# A nanobody against a DUF736 family protein

The target, a DUF736 family protein from Rhizobiaceae: MATTIATLTQKTDGSLEGVFATIRVNAPIAIVPNASKASEEAPDYRVIHRKTGFEIGAAWNRIARQTGEEYLSVKLEAPEIGVIFGNLAPAPGGDPNRKVILWNNPA

The starting nanobody (VHH): QVQLVESGGGLVQAEGSLRLSCLVSGDTFSPAIAGWYRQAPGKQREFVARIIGDGSINYADSVRGRFTISKDNSKKTLYLQMGSLQPEDTAVYYCRLSFFNVYWGQGTQVTVSS

Predicted structure:
Amino acid sequence: MATTIATLTQKTDGSLEGVFATIRVNAPIAIVPNASKASEEAPDYRVIHRKTGFEIGAAWNRIARQTGEEYLSVKLEAPEIGVIFGNLAPAPGGDPNRKVILWNNPA
Amino acid sequence: QVQLVESGGGLVQAEGSLRLSCLVSGDTFSPAIAGWYRQAPGKQREFVARIIGDGSINYADSVRGRFTISKDNSKKTLYLQMGSLQPEDTAVYYCRLSFFNVYWGQGTQVTVSS
């Protein structure tokens, strides 16, 4: 069972908005396109803390090597949370606009 | 709202060339996974080519060396340059964009005569 650390809804402008929530932290966040991508290594998306405007993470479109499946890899980084990795996934319930971030727990 | 419009299909003789275009509306084009798929009559839709977020490009084995995928972010346009066309390349060609969700165009017909 994977741990959900954020719940998000896709907005009409294409961004995702929602809440990052763990035991210690409950923060409003958005995932927005990185329109000013300077290089191919730059992230595809930025993660923004909605109340302050601070960038607290990034995301990349990936293809799983073994299955060919597309997924979005998410990295969150801030003094309050350290470094957290996760993947974007559909939320339960079948609504295509609702997404979750699942914690990618390192081994 | 994301909309994809393909163009550039048509009838061409074997060994000929065509260039397909896919115009993408909205702000989602640059970060998305963008690609081309095709479907021949009576067959399943199959992967042709894609550009991934890190700039890498994948081709199906059947088109490698003959087709070239590219994009122009300023024009929000995905391209497929098809060369050395054969009758087996006859299909409806679809533009596909993956940006949190998957989006498809309406398709453009390519017919290669012998």
């Amino acid at each position: 069972m994977a741990t959900t650390i954020a719940t998000l809804t896709q907005k009409t402008d294409g961004s995702l908005e929602g809440v990052f929530a763990t035991i210690r932290v409950n923060a409003p966040i958005a995932i927005v396109p990185n329109a000013s991508k300077a290089s191919e290594e730059a992230p595809d998306y930025r993660v923004i803390h909605r109340k302050t405007g601070f960038e607290i993470g990034a995301a990349w479109n990936r293809i799983a090597r073994q299955t060919g499946e597309e997924y979005l890899s998410v990295k969150l980084e801030a003094p309050e949370i350290g470094v957290i990795f996760g993947n974007l996934a559909p939320a339960p319930g079948g609504d295509p606009n609702r997404k979750v971030i699942l914690w990618n727990n390192p081994a | 709202q994301v909309q994809l419009v393909e163009s550039g299909g048509g009838l061409v003789q074997a060994e000929g060339s065509l260039r397909l275009s896919c115009l993408v509306s909205g702000d989602t084009f640059s970060p998305a996974i963008a690609g081309w798929y095709r479907q021949a009559p009576g067959k399943q839709r199959e992967f042709v080519a894609r550009i991934i977020g890190d700039g890498s490009i994948n081709y199906a084995d059947s088109v490698r060396g003959r087709f070239t995928i590219s994009k122009d972010n300023s024009k929000k346009t995905l391209y497929l340059q098809m060369g050395s066309l054969q009758p087996e390349d006859t299909a409806v060609y679809y533009c596909r964009l993956s940006f949190f969700n998957v989006y498809w165009g309406q398709g453009t017909q390519v017919t290669v005569s012998s």

The site lies mostly on target strands. Binder CDR3 reaches a largely hydrophobic patch around target L16, Y45 and L72, edged by Q10 and K99. CDR1 and CDR2 face target P33, K37, N61, I63 and E70. Numbering is sequential along each chain and follows no antibody scheme.

Every structure and outcome here is computed, with no assay behind it. Each variant is made from, and compared with, the best design so far, called the working design.

## CDR3 and the neighbouring loops

If F99L is made, predicted binding improves greatly. Binder F99 lies against target G14, P33 and Y45, whereas leucine keeps only Y45. Binder F100 now reaches target P33, and binder S30 hydrogen-bonds to the target A35 backbone, so the smaller side chain may let its neighbours settle. F99L enters the working design.

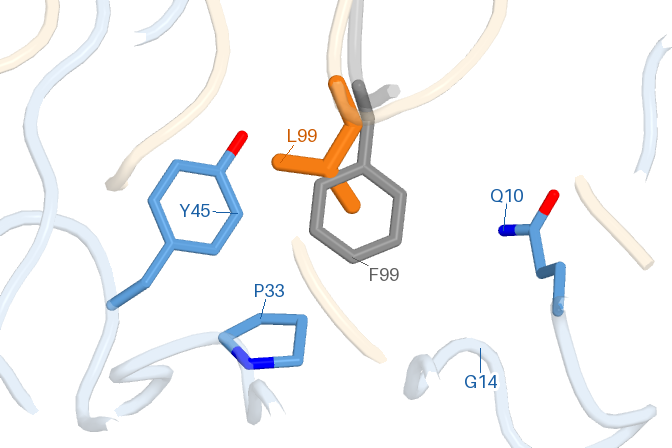
F99L beside target Q10, G14, P33 and Y45, with the old side chain gray, the new one orange and target residues blue, as in all close-ups. In every panel, a dashed line is a polar contact in that particular model; the text follows the consensus of the predictions, so the two can differ.

Status of P31I/G53R/S98Y: predicted affinity improves, and the pose shifts. In CDR1, I31 rests on target P33, replacing proline's contacts with N34, D44 and N61. In CDR2, R53 lies along target K37, where glycine made a backbone hydrogen bond. In CDR3, Y98 trades serine's hydrogen bond to target E70 for packing on E70 and Y71 and a bond to the L72 backbone. Credit cannot be divided, and all three are carried forward.

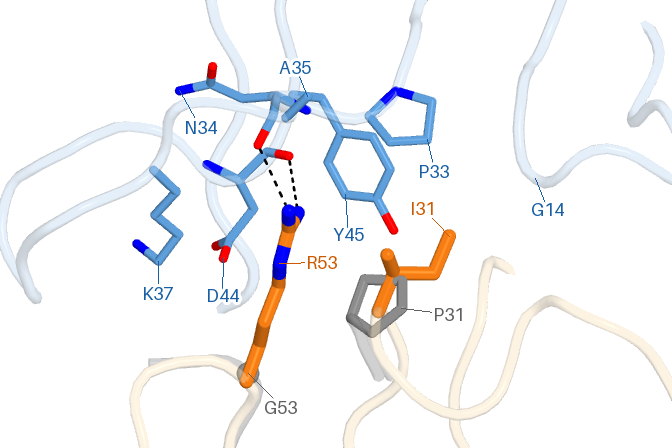
P31I and G53R near target P33, N34, K37 and D44, with the old binder laid onto the new pose.

## The surface around target N61 and E70

The I33H variant is predicted to engage the target far less strongly than the working design. Binder I33 sits against target N61 and E70, and with histidine the complex cannot be modelled reliably. A flat, polar ring may be a poor substitute for a branched hydrocarbon here. Isoleucine stays.

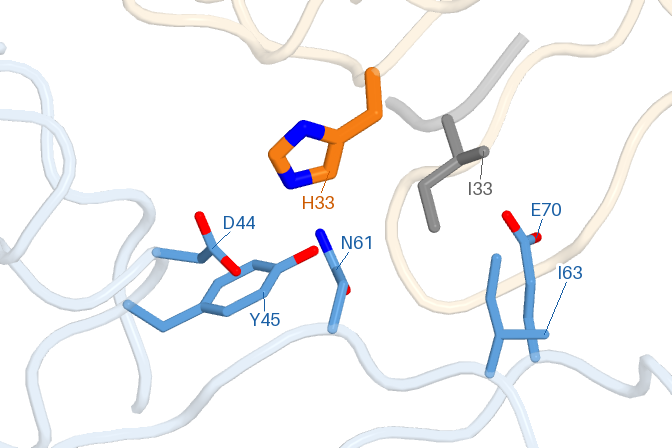
I33H near target N61, I63 and E70.

Consider I33D/R53G/S56E, which sharply worsens predicted binding and is dropped. No dependable pose emerges. Aspartate would put a negative charge beside target E70, glycine removes the side chain lying on target K37, and binder position 56, which only grazes target E40, also turns acidic. Repulsion and lost packing could both contribute.

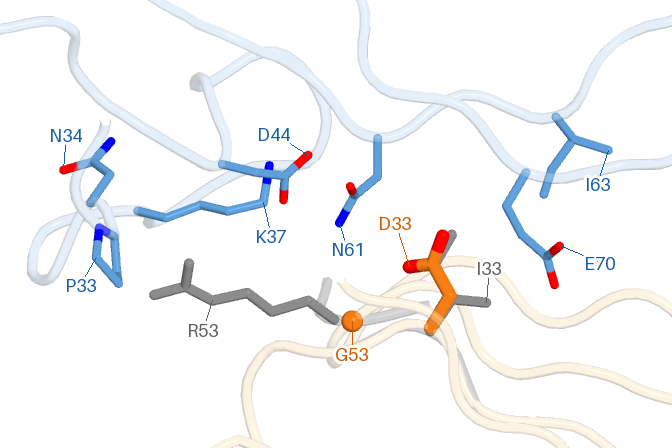
R53G and I33D near target K37, N61 and E70, with the variant laid onto the earlier pose.

## CDR3 and its flanking contacts

With L99I/F100Y/N101L, binding would probably be much weaker. Binder I99 packs on target Y45. Binder Y100 bonds to the target G14 backbone but lacks phenylalanine's contacts with Q10, S15, L72, L88 and K99. Binder L101 leans on target K99 but cannot make asparagine's hydrogen bonds to Q10, K99 and the P96 backbone. No single substitution can be blamed, and the set is discarded.

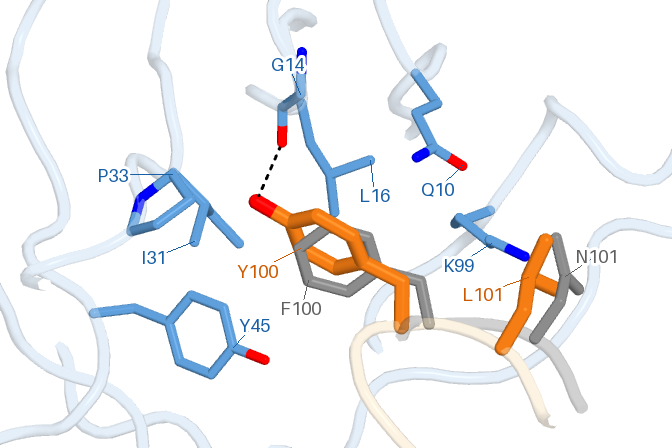
F100Y and N101L among target Q10, G14, L16, Y45 and K99.

For T28V/R50Y/Y98V, predicted affinity falls steeply. Binder V28 gains contact with target P33. However, binder Y50 keeps target I63 without arginine's bond to the G68 backbone, and binder V98 keeps target E70 but loses Y71 and the L72 bond. These losses plausibly outweigh the gain, and the working design stands.

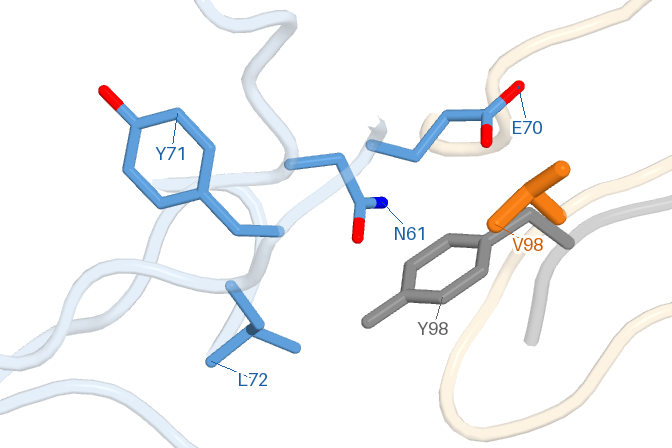
Y98V beside target N61, E70, Y71 and L72.

The I31L/R53Y/Y98N variant binds far more weakly in the prediction and is set aside. It alters the side chains resting on target P33, K37 and E70/Y71 all at once. Without a trustworthy pose, the cause remains open.

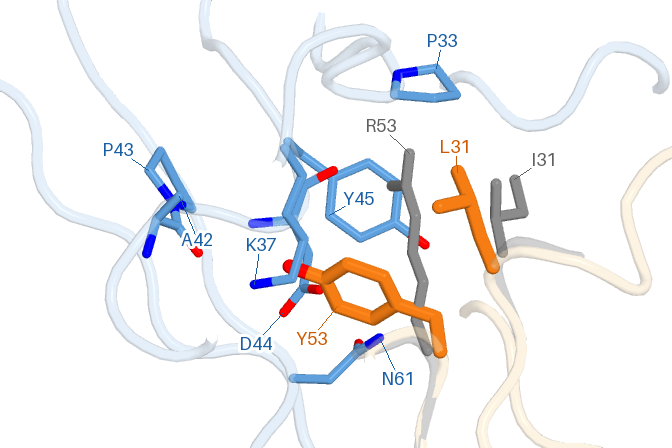
R53Y and I31L near target P33, K37 and D44, with the variant laid onto the earlier pose.

Now take F100Y alone, which improves predicted binding. The ring keeps its place against target Q10, L16, Y45, L72 and L88, along with the backbone bond to K99, and adds a hydrogen bond to the G14 backbone. Tyrosine appears to suit a hydrophobic pocket with a polar rim, so the earlier L99I/F100Y/N101L loss likely involves the accompanying substitutions. Y100 joins the working design.

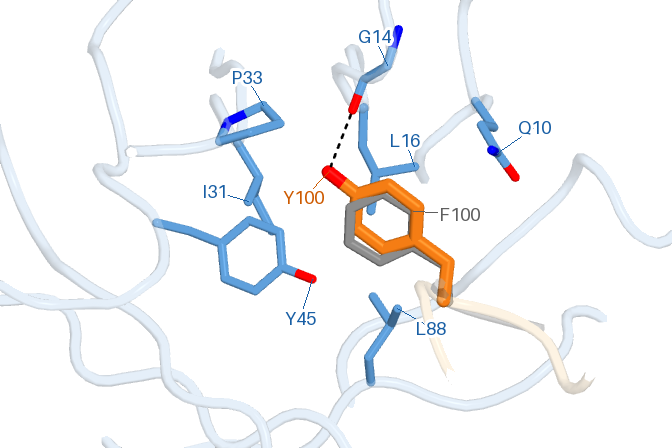
F100Y among target Q10, G14, L16, Y45 and L88.

## The edges of the site

If D54L is introduced, predicted binding suffers. Binder D54 has no stable partner, while leucine packs on target K37, A38 and S39. Meanwhile, binder T28, S30 and I33 lose contacts with target P33, A35 and R62, respectively. In this background, the new packing may come at CDR1's expense. The variant is not kept.

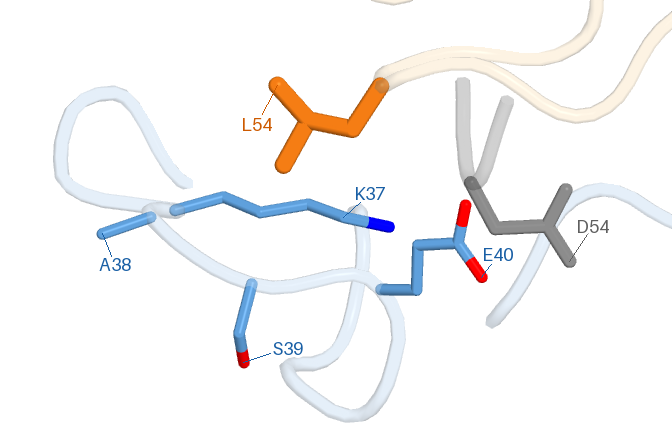
D54L beside target K37, A38, S39 and E40.

Status of N101Q: predicted affinity is essentially retained. The longer amide still bonds to target K99 but gives up Q10 and the P96 backbone, and binder Y100 loses its backbone bond to K99. This edge seems to tolerate some rearrangement. With nothing gained, N101 remains.

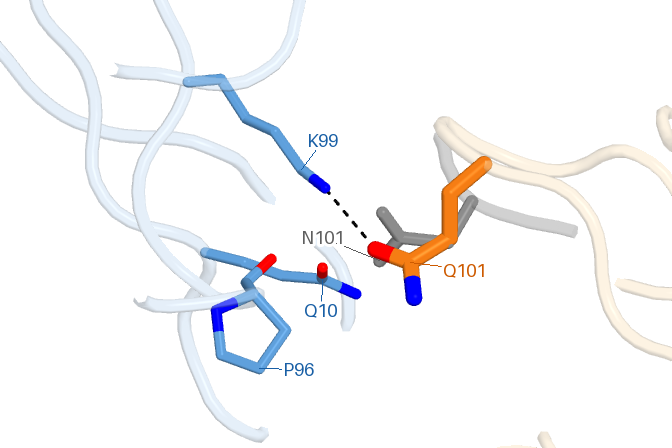
N101Q near target Q10, P96 and K99.

The R53K variant is expected to bind far less strongly. In the working design, binder R53 now bonds to the backbone of target N34 and A35 and forms a salt bridge with D44. Lysine keeps that bridge and the closeness to the like-charged K37, but exchanges the backbone bonds for one to target E40. Charge alone seems insufficient, and arginine's reach and broad guanidinium group may matter. R53 stays.

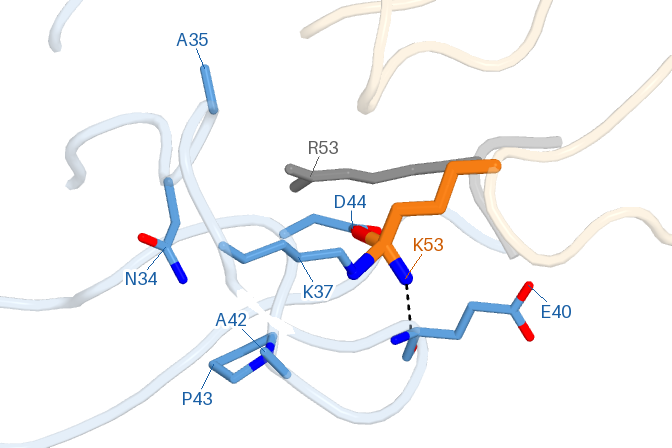
R53K among target N34, A35, K37, E40 and D44.

Consider S30I/R53Y/Y103P, which greatly weakens predicted binding and yields no credible pose. Isoleucine lacks the hydroxyl that bonds to the target A35 backbone, and tyrosine cannot form a salt bridge with target D44. Proline may distort the end of CDR3, where binder Y103 only brushes target Q10. None is adopted.

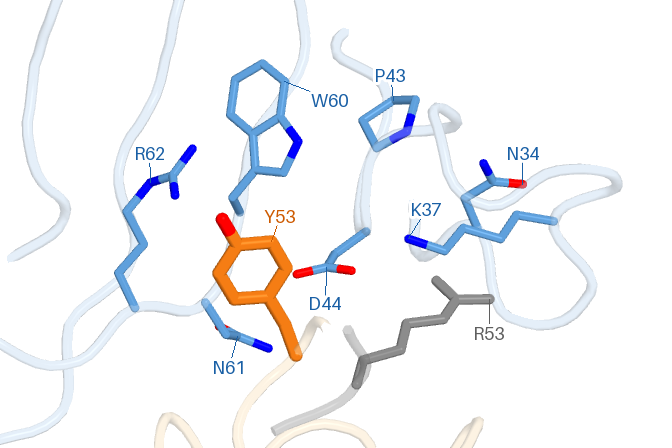
R53Y near target N34, K37 and D44, with the variant laid onto the earlier pose.

## The central strands and the pocket

With I33W, binding would probably be severely compromised. Tryptophan touches the same target residues as isoleucine, N61, R62, I63 and E70, but binder T28, S30 and I31 lose contacts with target P33, A35 and Y45, respectively. Its bulk may push CDR1 out of place. Together with histidine, this suggests that rings fit poorly here, and I33 is retained.

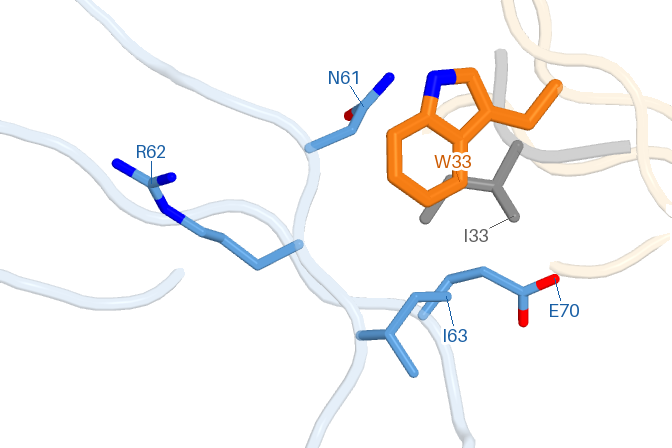
I33W against target N61, R62, I63 and E70.

For D27S/I52V/Y100E, predicted affinity drops sharply, and the binder cannot be placed with confidence. Binder D27 is marginal to the interface, and valine shortens the side chain touching target I63. Glutamate replacing an aromatic ring among target L16, L72 and L88 is the likeliest cause, since burying a charge is costly, but it is not tested alone. The working design is unchanged.

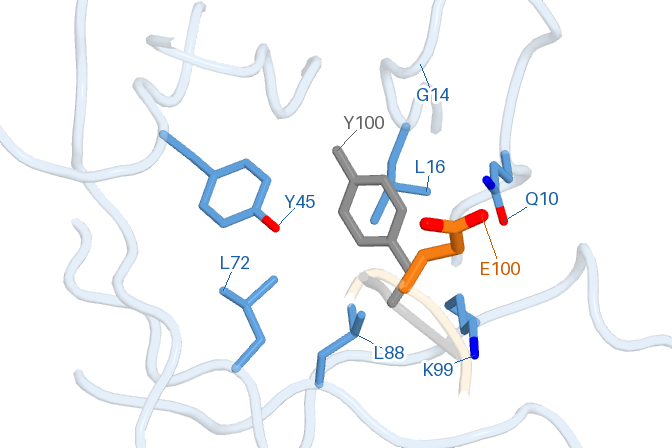
Y100E among target L16, Y45, L72 and L88, with the variant laid onto the earlier pose.

The Y98K variant engages the target less strongly in the model and is dropped. Binder Y98 covers target N61, E70 and Y71 and bonds to the L72 backbone. Lysine only skims N61 and E70, and the new salt bridge to E70 comes from binder R50 instead. A broad ring seems more useful here than a complementary charge.

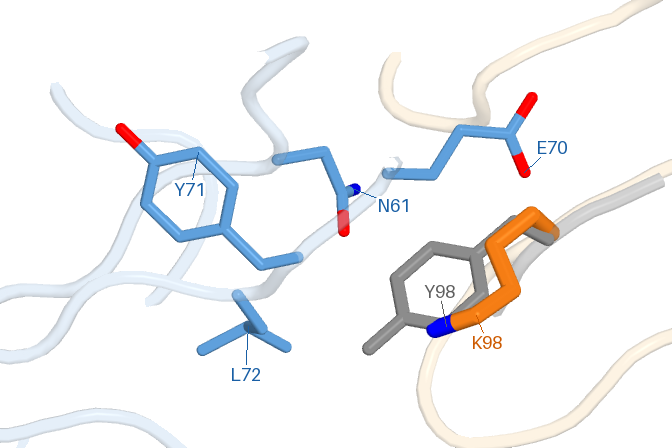
Y98K beside target N61, E70, Y71 and L72.

## The rim around target G14

Take T28L/D54L/L99V, which improves predicted binding. Binder L28 adds target G14 to threonine's contact with P33, while binder V99 and L54 only graze target Y45 and E40, respectively. Binder R53 leaves target N34, A35 and K37 and approaches the like-charged R62, so the contacts explain the gain only partly. D54L was unfavorable alone, which points to its partners or to a changed context. All three are carried forward.

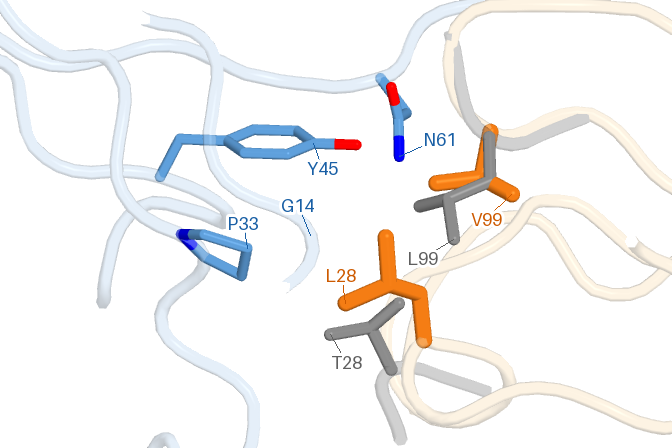
T28L and L99V near target G14, P33, Y45 and N61.

If the reversion Y100F is made, predicted binding weakens. Phenylalanine keeps target L16, Y45 and L72 and picks up target I31 and L88, but loses Q10 and the G14 backbone bond. Tyrosine is thus favored in both backgrounds, probably for its hydroxyl, and it stays.

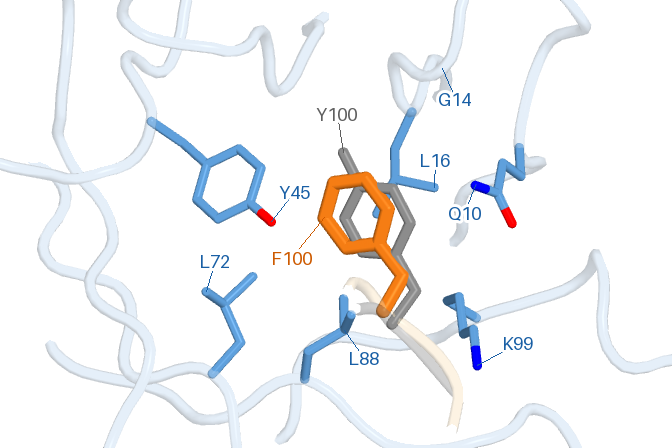
Y100F among target Q10, G14, L16, Y45, L72 and L88.

## What the predictions favor

The best design overall carries T28L/P31I/G53R/D54L/S98Y/F99V/F100Y. It has a confidently modelled interface and is predicted to bind far better than the start.

Its sequence: QVQLVESGGGLVQAEGSLRLSCLVSGDLFSIAIAGWYRQAPGKQREFVARIIRLGSINYADSVRGRFTISKDNSKKTLYLQMGSLQPEDTAVYYCRLYVYNVYWGQGTQVTVSS

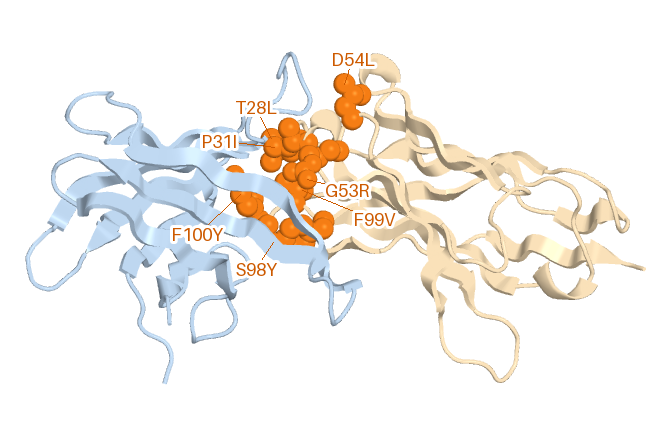
The final complex, with the target pale blue, the binder pale orange and side chains that differ from the start as orange spheres.

The predictions favor tyrosine at binder 100, filling the target's L16/Y45/L72 pocket and bonding to the G14 backbone, and another at binder 98, spread over target E70 and Y71. Binder 33 does best with isoleucine against target N61 to I63, and binder 99 with an aliphatic side chain smaller than phenylalanine. Arginine is preferred to lysine at binder 53, although its partners vary between designs.

Support is less direct for binder L28 and I31 over target P33, R50 and I52 on target I63, and the salt bridge from R96 to target E70, since none is changed alone. Either amide serves at binder 101 beside target K99.

On the binder, the predictions argue against rings at 33, lysine at 53 or 98 and, more tentatively, acidic residues at 33 or 100. Extra packing at the periphery appears worthwhile only when CDR1 and the CDR3 tyrosines stay seated.